Side-chain choices in a minibinder against a thioesterase-like protein

The target is a fluoroacetyl-CoA-specific thioesterase-like domain-containing protein from Veillonellaceae, possibly represented here by just one domain.

Target sequence: MKEVCELDLNDFLSVGQNAITQHMVEPSDATNGYSNAFPGLLATPGLLHWMIDASIDAIDPYLPDDYASIGISVHFVHTAPTSVGMTVTVHAGIIAITDHDITLSIKAWDEQGEIGHGIHKRAVVSKKMLLAKADERTKLLLRRQTNKQVGGMQ

Starting minibinder, 79 residues: QVAIIKLYDVRIEVPPLPPGAPPIEETYEFFNRDGSVVTIRVRFFRDGDRTIARLRLEFPDGDVLDFDQVYQNGRDVRQ

Modelled complex:
């Protein structure tokens, strides 16, 4: 990620910077494309989606337009069930900025109390340079397929 | 161009705080359908050319959420 970011993040971001969002749990949040034995309850991937969105909201609006954050890792726990129709509050706050990486505290509550918490790491990257890196990985795959075909014919 | 903090169905206007103004403290309540309450406490104070809204949400299970929002000249400097 270092090769795709030339910003000094401390010029744009600060520890303590945060975002808060609120979501009413919809039936689609219960079934997020996974097998779901409990269709009336917020699915863990749905909660994580909101936590990541809040993390992006705490970072990306303050970056130059050619830059965005991309997820590196998540460690979180989903600690309580929340029914469809309830409102979930999500908070993401920057707790560390290290080189080009950002560590966030992610936390969520329903109307009764905590339902999840964790740590999320993101990297700030040039959109253009990351896309170029992705294209290069695709070209390497195609070259391997071509070499295998030629070698197999021998 | 008054900034509004939106939490549940509660709307909190961010007051204009000139330099040197004393902090303003407000308390709001959101009532859940079962009659339990989320208490929203906010303290507004001036820090340089910015107004800080320090919020605490107190949930029925006893948990709390503390966070700050920052405003410049009464305008939201973060979305």
């Amino acid at each position: 990620m270092k090769e795709v970011c030339e910003l000094d993040l401390n010029d744009f971001l600060s520890v303590g910077q945060n975002a808060i969002t609120q979501h009413m749990v919809e039936p689609s949040d219960a079934t997020n494309g996974y097998s779901n034995a409990f269709p009336g309850l917020l699915a863990t991937p749905g909660l994580l989606h909101w936590m990541i969105d809040a993390s992006i909201d705490a970072i990306d609006p303050y970056l130059p337009d050619d830059y965005a954050s991309i997820g590196i890792s998540v460690h979180f726990v989903h600690t309580a069930p929340t029914s469809v129709g309830m409102t979930v509050t999500v908070h993401a706050g920057i707790i560390a900025i290290t080189d080009h990486d950002i560590t966030l505290s992610i936390k969520a509550w329903d109307e009764q109390g905590e339902i999840g918490h964790g740590i999320h790491k993101r990297a700030v990257v040039s959109k253009k340079m990351l896309l170029a890196k992705a294209d290069e990985r695709t070209k390497l795959l195609l070259r391997r397929q071509t070499n295998k075909q030629v070698g197999g014919m021998q | 161009q008054v900034a509004i903090i939106k939490l549940y169905d509660v709307r909190i206007e961010v007051p204009p705080l000139p330099p040197g103004a004393p902090p303003i403290e407000e308390t709001y309540e959101f009532f859940n359908r079962d009659g339990s309450v989320v208490t929203i406490r906010v303290r507004f104070f001036r820090d340089g050319d910015r107004t800080i809204a320090r919020l605490r949400l107190e949930f029925p299970d006893g948990d709390v959420l503390d966070f700050d929002q920052v405003y410049q000249n009464g305008r939201d400097v973060r979305q």

The site on the target consists mainly of strands, which carry Asn18, Ile20, Gln22, Thr87, Thr89, His91 and Trp109. It also takes in the loop at Glu111 and Gln112 and the helical residues Phe12 and Tyr62. All structures and binding outcomes described here come from computation, not measurement. Each round mutates the current lead, meaning the best binder so far, and is judged against it.

Round 1. Phe59Ile, in the binder's fifth strand, makes binding less likely, by the model. An aromatic ring gives way to a smaller, branched side chain. Neither this variant nor the starting design can be placed reliably on the target, so contacts cannot explain the difference.

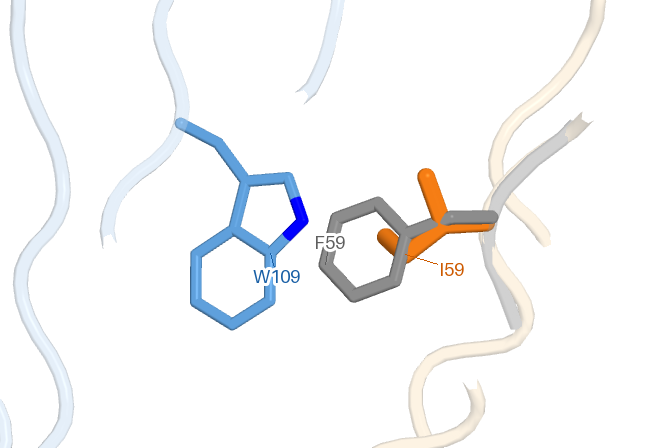
Phe59Ile near target Trp109, with the old binder overlaid on the new pose; close-ups show the old side chain in gray, the new in orange and target residues in blue. Only one of the repeated predictions is pictured each time, with dashes for its possible hydrogen bonds; some don't hold up in repeat predictions, and the text doesn't count them.

Round 2. Gln69Tyr in the sixth strand and Arg78Tyr in the C-terminal loop together lower the predicted chance of binding. The binder's position remains uncertain, offering no structural explanation, and the starting design stays the current lead.

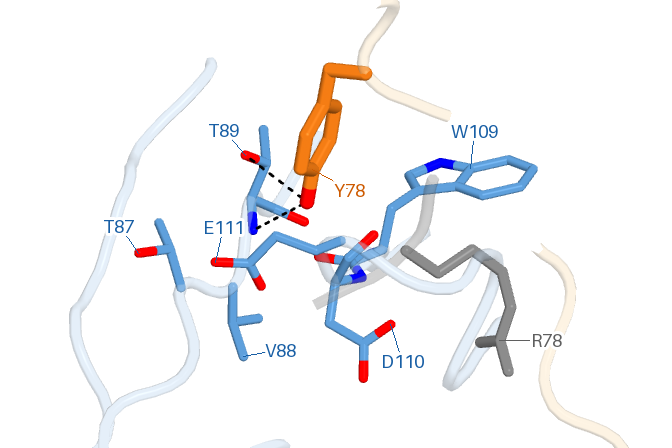
Arg78Tyr near target Thr87, Thr89, Trp109 and Glu111, with the old binder overlaid on the new pose.

Round 3. With Phe30Tyr in the third strand and Tyr71Phe in the sixth, the design is far more likely to bind, by the model, and becomes the current lead. It now docks in a defined way, with its Tyr30 against target Glu111, while its Phe71 makes no lasting contact. One hydroxyl is added and another removed, so neither change can take the credit alone.

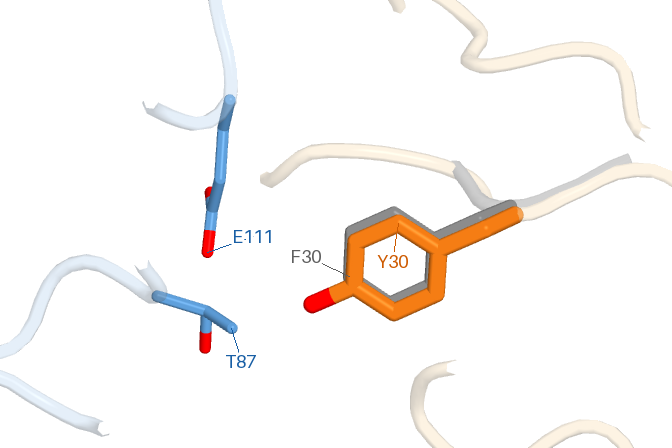
Phe30Tyr with target Thr87 and Glu111.

Round 4. Val38Lys in the fourth strand and Asp63Trp in the sixth make predicted binding far less likely. In the current lead, Val38 grazes target Glu111, and binder Asp63 rests against target Trp109 and hydrogen-bonds to it. The variant has no reliable placement. A bulky indole may not fit where the small polar group sat, though the lysine could also be responsible.

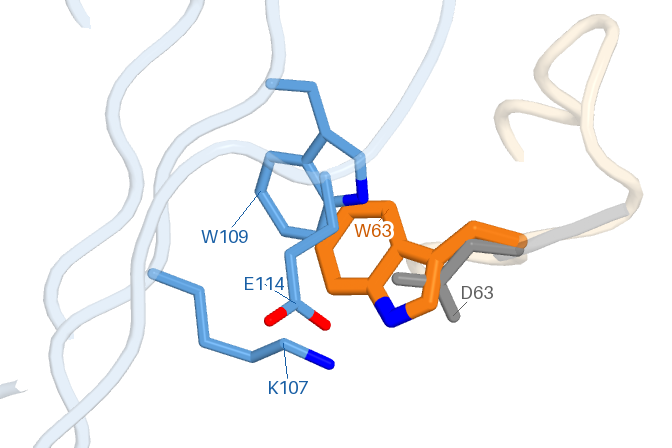
Asp63Trp overlaid on the earlier design's pose, with target Lys107, Trp109 and Glu114.

Round 5. The loop mutation Pro60Gln, paired with Phe67Gln in the sixth strand, leaves the design far less likely to bind, by the model. Before the change, the proline lies against target Glu111 and Gln112, and the phenylalanine covers target Ile20 and His91. Afterward the docking is uncertain. Flexible, polar glutamines are probably poor substitutes for one or both nonpolar rings.

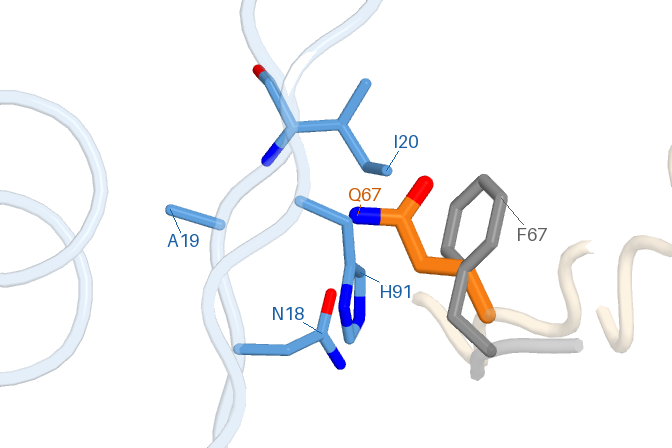
Phe67Gln overlaid on the earlier design's pose, with target Asn18, Ile20 and His91.

Round 6. Tyr30Phe and Asn32Asp, both in the third strand, sharply reduce the modelled likelihood of binding. Both original residues touch target Glu111, and the asparagine hydrogen-bonds to its backbone. The variant no longer settles convincingly on the target. Aspartate lacks the amide's hydrogen-bond donor and brings a negative charge toward a glutamate, either of which could hurt.

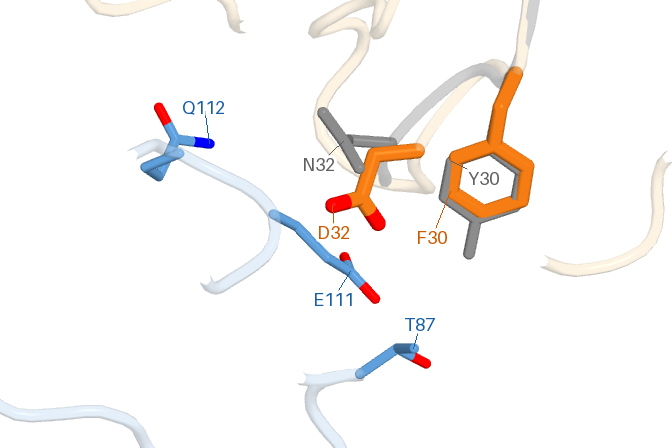
Asn32Asp and Tyr30Phe overlaid on the earlier design's pose, with target Thr87, Glu111 and Gln112.

Round 7. Asp76Arg, in the C-terminal loop, makes binding more likely, by the model, and is carried forward. The aspartate has no steady partner, whereas arginine hydrogen-bonds to the backbone of target Asn18, plausibly because it is longer and can donate to a carbonyl. Binder Leu7, Phe67 and Arg78 gain contacts with target Ile20, Asn18 and Phe12, respectively. In exchange, binder Tyr30 and Phe59 ease away from target Glu111 and Gly113, and binder Ser36 loses its bond to target Gln112.

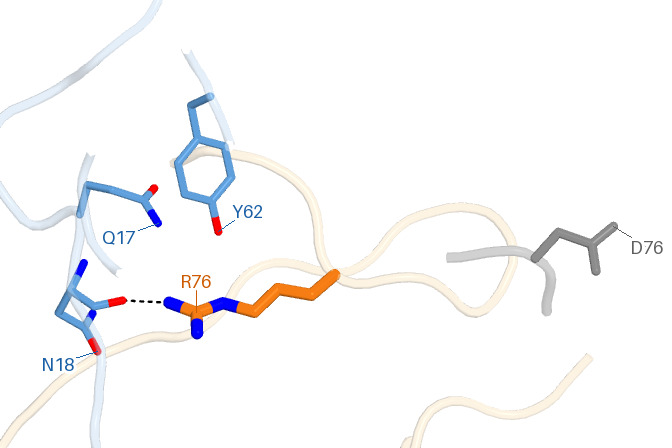
Asp76Arg near target Gln17, Asn18 and Tyr62, with the old binder overlaid on the new pose.

Round 8. Val38Thr and Asp63Ser raise the predicted chance of binding, and both enter the current lead. The serine keeps the hydrogen bond to target Trp109 with less packing, and removes a negative charge near target Glu114. The threonine only brushes target Glu111, where valine by now has no steady contact. Binder Arg33 and Arg78 also gain hydrogen bonds to target Glu111 and Phe12, respectively. Relief of repulsion is a reasonable explanation, although neither mutation is tested alone.

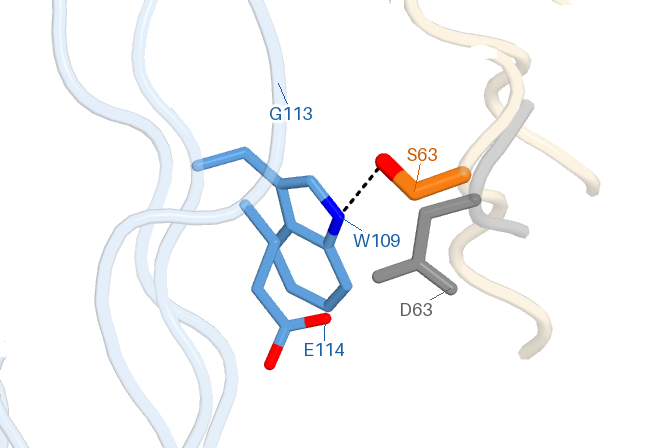
Asp63Ser with target Trp109, Gly113 and Glu114.

Round 9. Tyr30Phe on its own leaves the design about as likely to bind, by the model, and the current lead keeps tyrosine. Faint contacts with target Thr87 and Glu111 disappear, as does the bond from binder Arg78 to target Phe12. The hydroxyl seems dispensable here. That points toward Asn32Asp as the trouble in round 6, though the lead has changed since then.

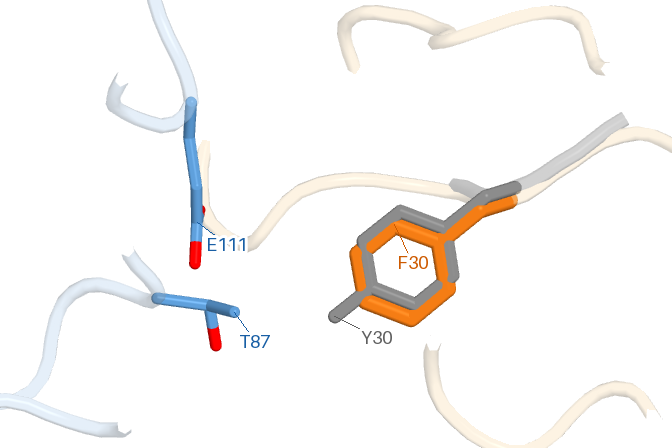
Tyr30Phe with target Thr87 and Glu111.

Round 10. The loop mutations Asp61Ala and Arg78Lys give a design that the model finds less likely to bind. Alanine still touches target Gln112, but the hydrogen bonds to the backbone of target Gln112 and Glu114 are gone. Lysine bonds to the backbone of target Asn10 and Asp11, giving up arginine's bonds to target Phe12 and Ser14 and its contact with Tyr62. Binder Arg33 and Ser63 lose hydrogen bonds too, so the cost may be spread widely.

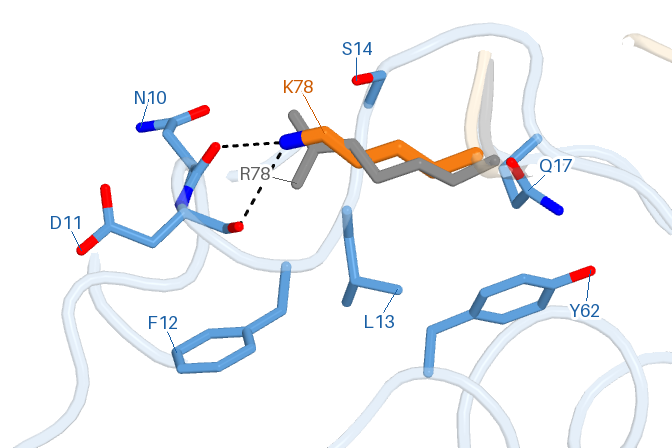
Arg78Lys with target Asn10, Asp11, Phe12, Leu13, Ser14 and Tyr62.

Round 11. Arg78Leu alone lowers the predicted likelihood of binding. Arginine hydrogen-bonds to target Ser14 and the backbone of Asp11 and Phe12, while lying against target Phe12 and Tyr62. Leucine retains only the Tyr62 contact. This patch appears to reward a long side chain with a hydrogen-bonding tip over one that is simply hydrophobic.

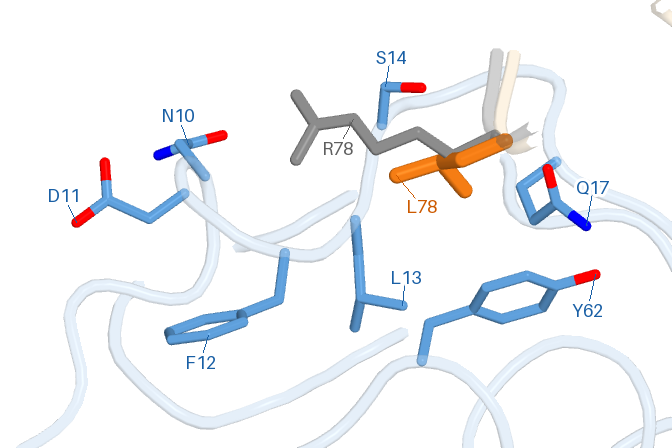
Arg78Leu with target Asp11, Phe12, Ser14 and Tyr62.

Round 12. With the loop mutations Tyr8Phe and Asp61Asn, binding is far less likely, by the model. Phenylalanine preserves the contacts with target Gln22 and Thr87 but cannot make tyrosine's hydrogen bond to target Thr89. Asparagine keeps the backbone pairing with target Gln112, yet loses the contact with target Gly113 and the bond to the Glu114 backbone. Although both swaps preserve shape, the exact polar group seems to matter at one or both positions.

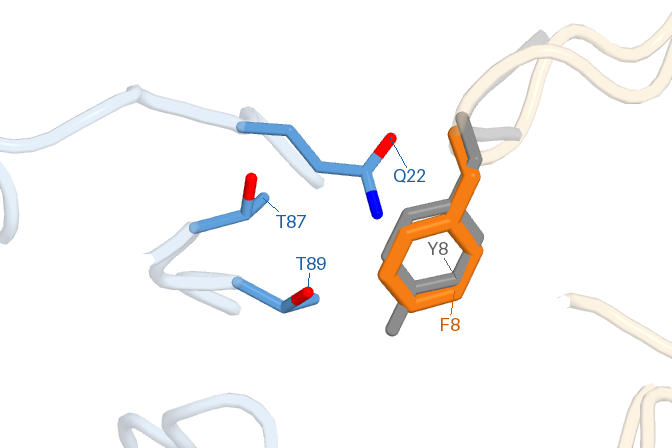
Tyr8Phe with target Gln22, Thr87 and Thr89.

Round 13. Arg33Pro, in a loop, and Gln69Tyr greatly reduce the computed chance of binding. The arginine touches target Gly85 and bonds to its backbone, while its own backbone bonds to target Glu111. The glutamine merely skims target Ile20. The variant cannot be docked with confidence. Proline lacks both arginine's reach and a backbone NH, a plausible cause, but the tyrosine may contribute.

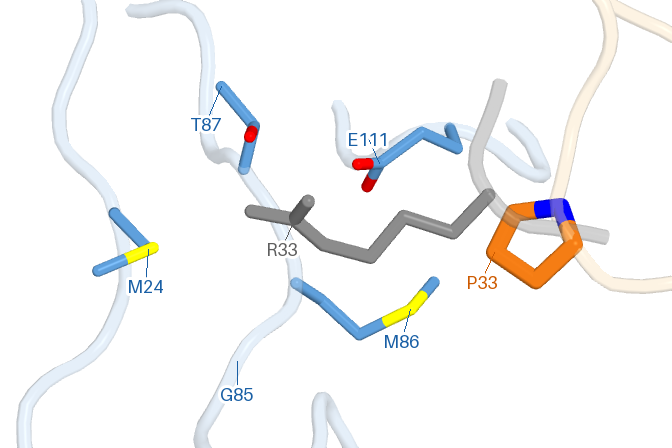
Arg33Pro with target Met24, Gly85, Thr87 and Glu111.

Round 14. Arg33Asp with the terminal mutation Gln79Ser is far less likely to bind, by the model. Aspartate gives up arginine's hydrogen bonds and places a like charge near target Glu111. The glutamine hydrogen-bonds with target Gly16 and Gln17 and fits against both, whereas the shorter serine hardly reaches them. Either loss could matter.

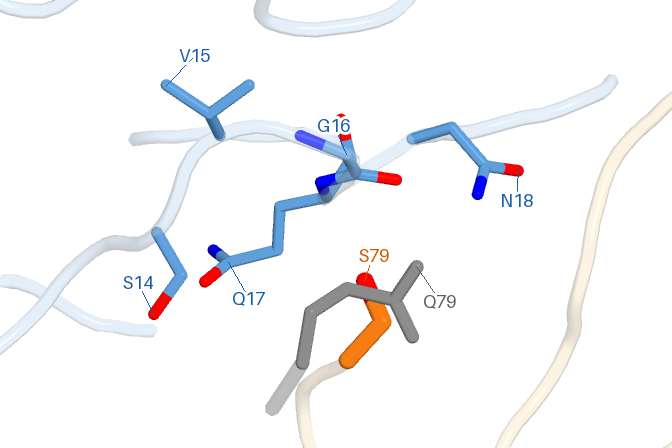
Gln79Ser with target Gly16, Gln17 and Asn18.

Round 15. Leu65Ala and Phe67Ile, both in the sixth strand, make predicted binding less likely. Alanine keeps leucine's contact with target Trp109 but not with His91. Isoleucine still meets target Ile20 and His91 but misses Asn18. The smaller side chains probably cover this face of the target less completely.

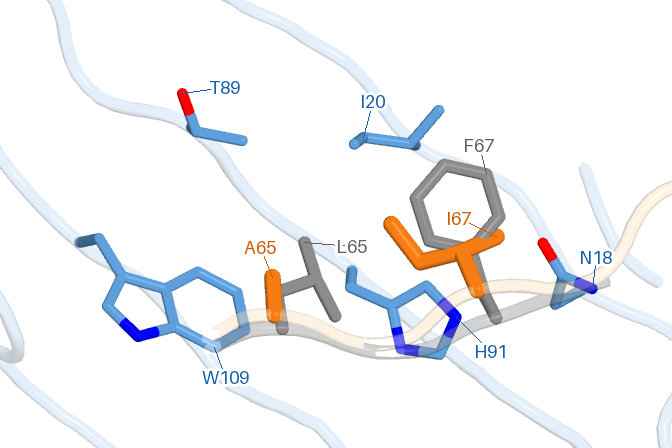
Phe67Ile and Leu65Ala with target Asn18, Ile20, His91 and Trp109.

Round 16. After Arg78Ile and Gln79Ser, the model rates binding less likely. Isoleucine leaves target Phe12 and Tyr62 to rest on target Gln17, which the serine only grazes. Neither position keeps its hydrogen bonds, again suggesting that the binder's tail benefits from long polar side chains.

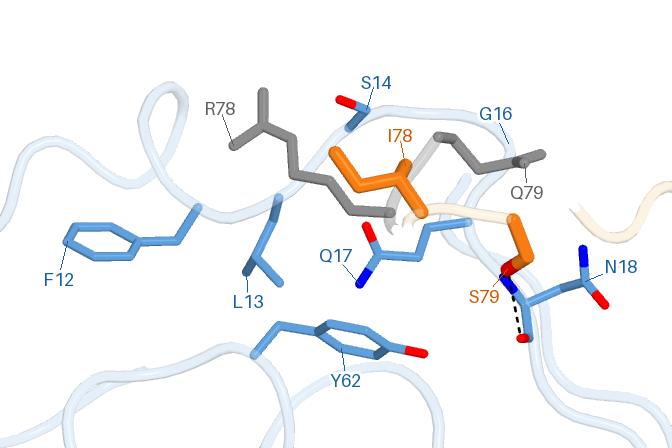
Arg78Ile and Gln79Ser with target Phe12, Ser14, Gly16, Gln17 and Tyr62.

Round 17. Asn32Arg and Arg33Asn exchange two neighbors, and the result is far less likely to bind, by the model. Binder position 32 still touches target Glu111, but position 33 loses its hold on target Gly85 and Glu111. The bond from binder Asp34 to target Gln112 also goes. An arginine apparently cannot do the same job from one residue away.

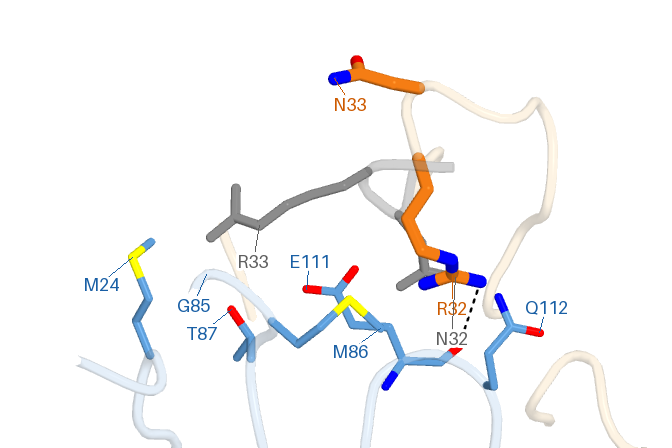
Arg33Asn and Asn32Arg with target Gly85, Glu111 and Gln112.

Round 18. Asn32Lys by itself reduces the modelled chance of binding. Like asparagine, lysine lies against target Glu111, but the adjacent binder Arg33 loses its contacts with target Gly85 and Glu111. A new bond from binder Gln79 to target Asn18 does not appear to compensate. Compact, neutral asparagine may position the following loop better, even though lysine complements the glutamate's charge.

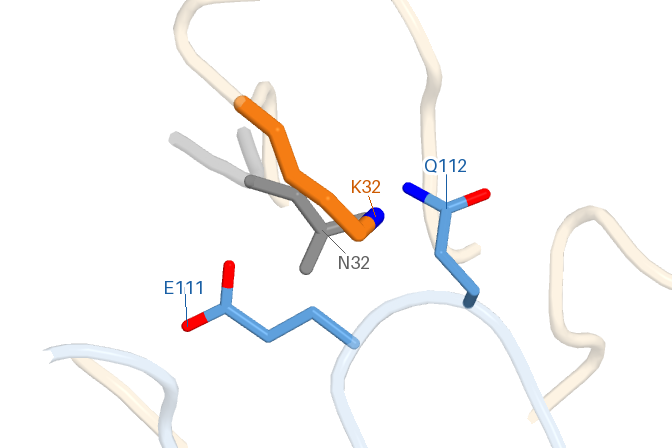
Asn32Lys with target Glu111 and Gln112.

The best design overall is the lead from round 8, which carries Phe30Tyr, Val38Thr, Asp63Ser, Tyr71Phe and Asp76Arg. By the model, it is far more likely to bind than the starting design, and its interface is predicted with confidence.

Final sequence: QVAIIKLYDVRIEVPPLPPGAPPIEETYEYFNRDGSVTTIRVRFFRDGDRTIARLRLEFPDGSVLDFDQVFQNGRRVRQ

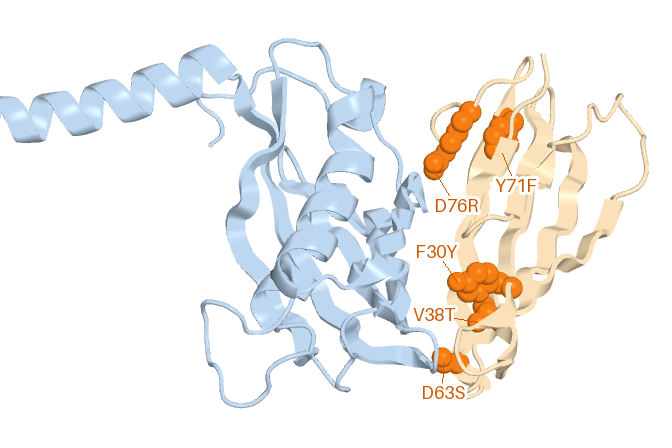
The whole final complex, with the target in pale blue, the binder in pale orange and side chains that differ from the start as orange spheres.

Against this target, the predictions favor a hydrophobic patch supported by hydrogen bonds, many of them to the target's backbone. Binder Leu7, Phe59, Leu65 and Phe67 supply large nonpolar side chains over target Ile20, His91 and Trp109. Binder Tyr8 offers a hydroxyl to target Thr89, and the binder's small, neutral Ser63 bonds to target Trp109.

At the target's Glu111 loop, they favor binder Asn32, Pro60 and Asp61, with binder Arg33 bridging to target Gly85. In the binder's tail they favor long hydrogen-bond donors: Arg76 for target Asn18, Arg78 for target Asp11, Phe12 and Ser14, and Gln79 for target Gly16 and Gln17. Single mutations support the choices at binder positions 32, 59, 76 and 78, while the others rest on paired changes or contacts alone.

The predictions argue against charging binder position 32, replacing Arg33, shrinking the hydrophobic patch or making it polar, and stripping the tail of its donors. Bulk or negative charge at binder position 63 also looks unfavorable, as do seemingly conservative swaps at positions 8 and 61 when made together.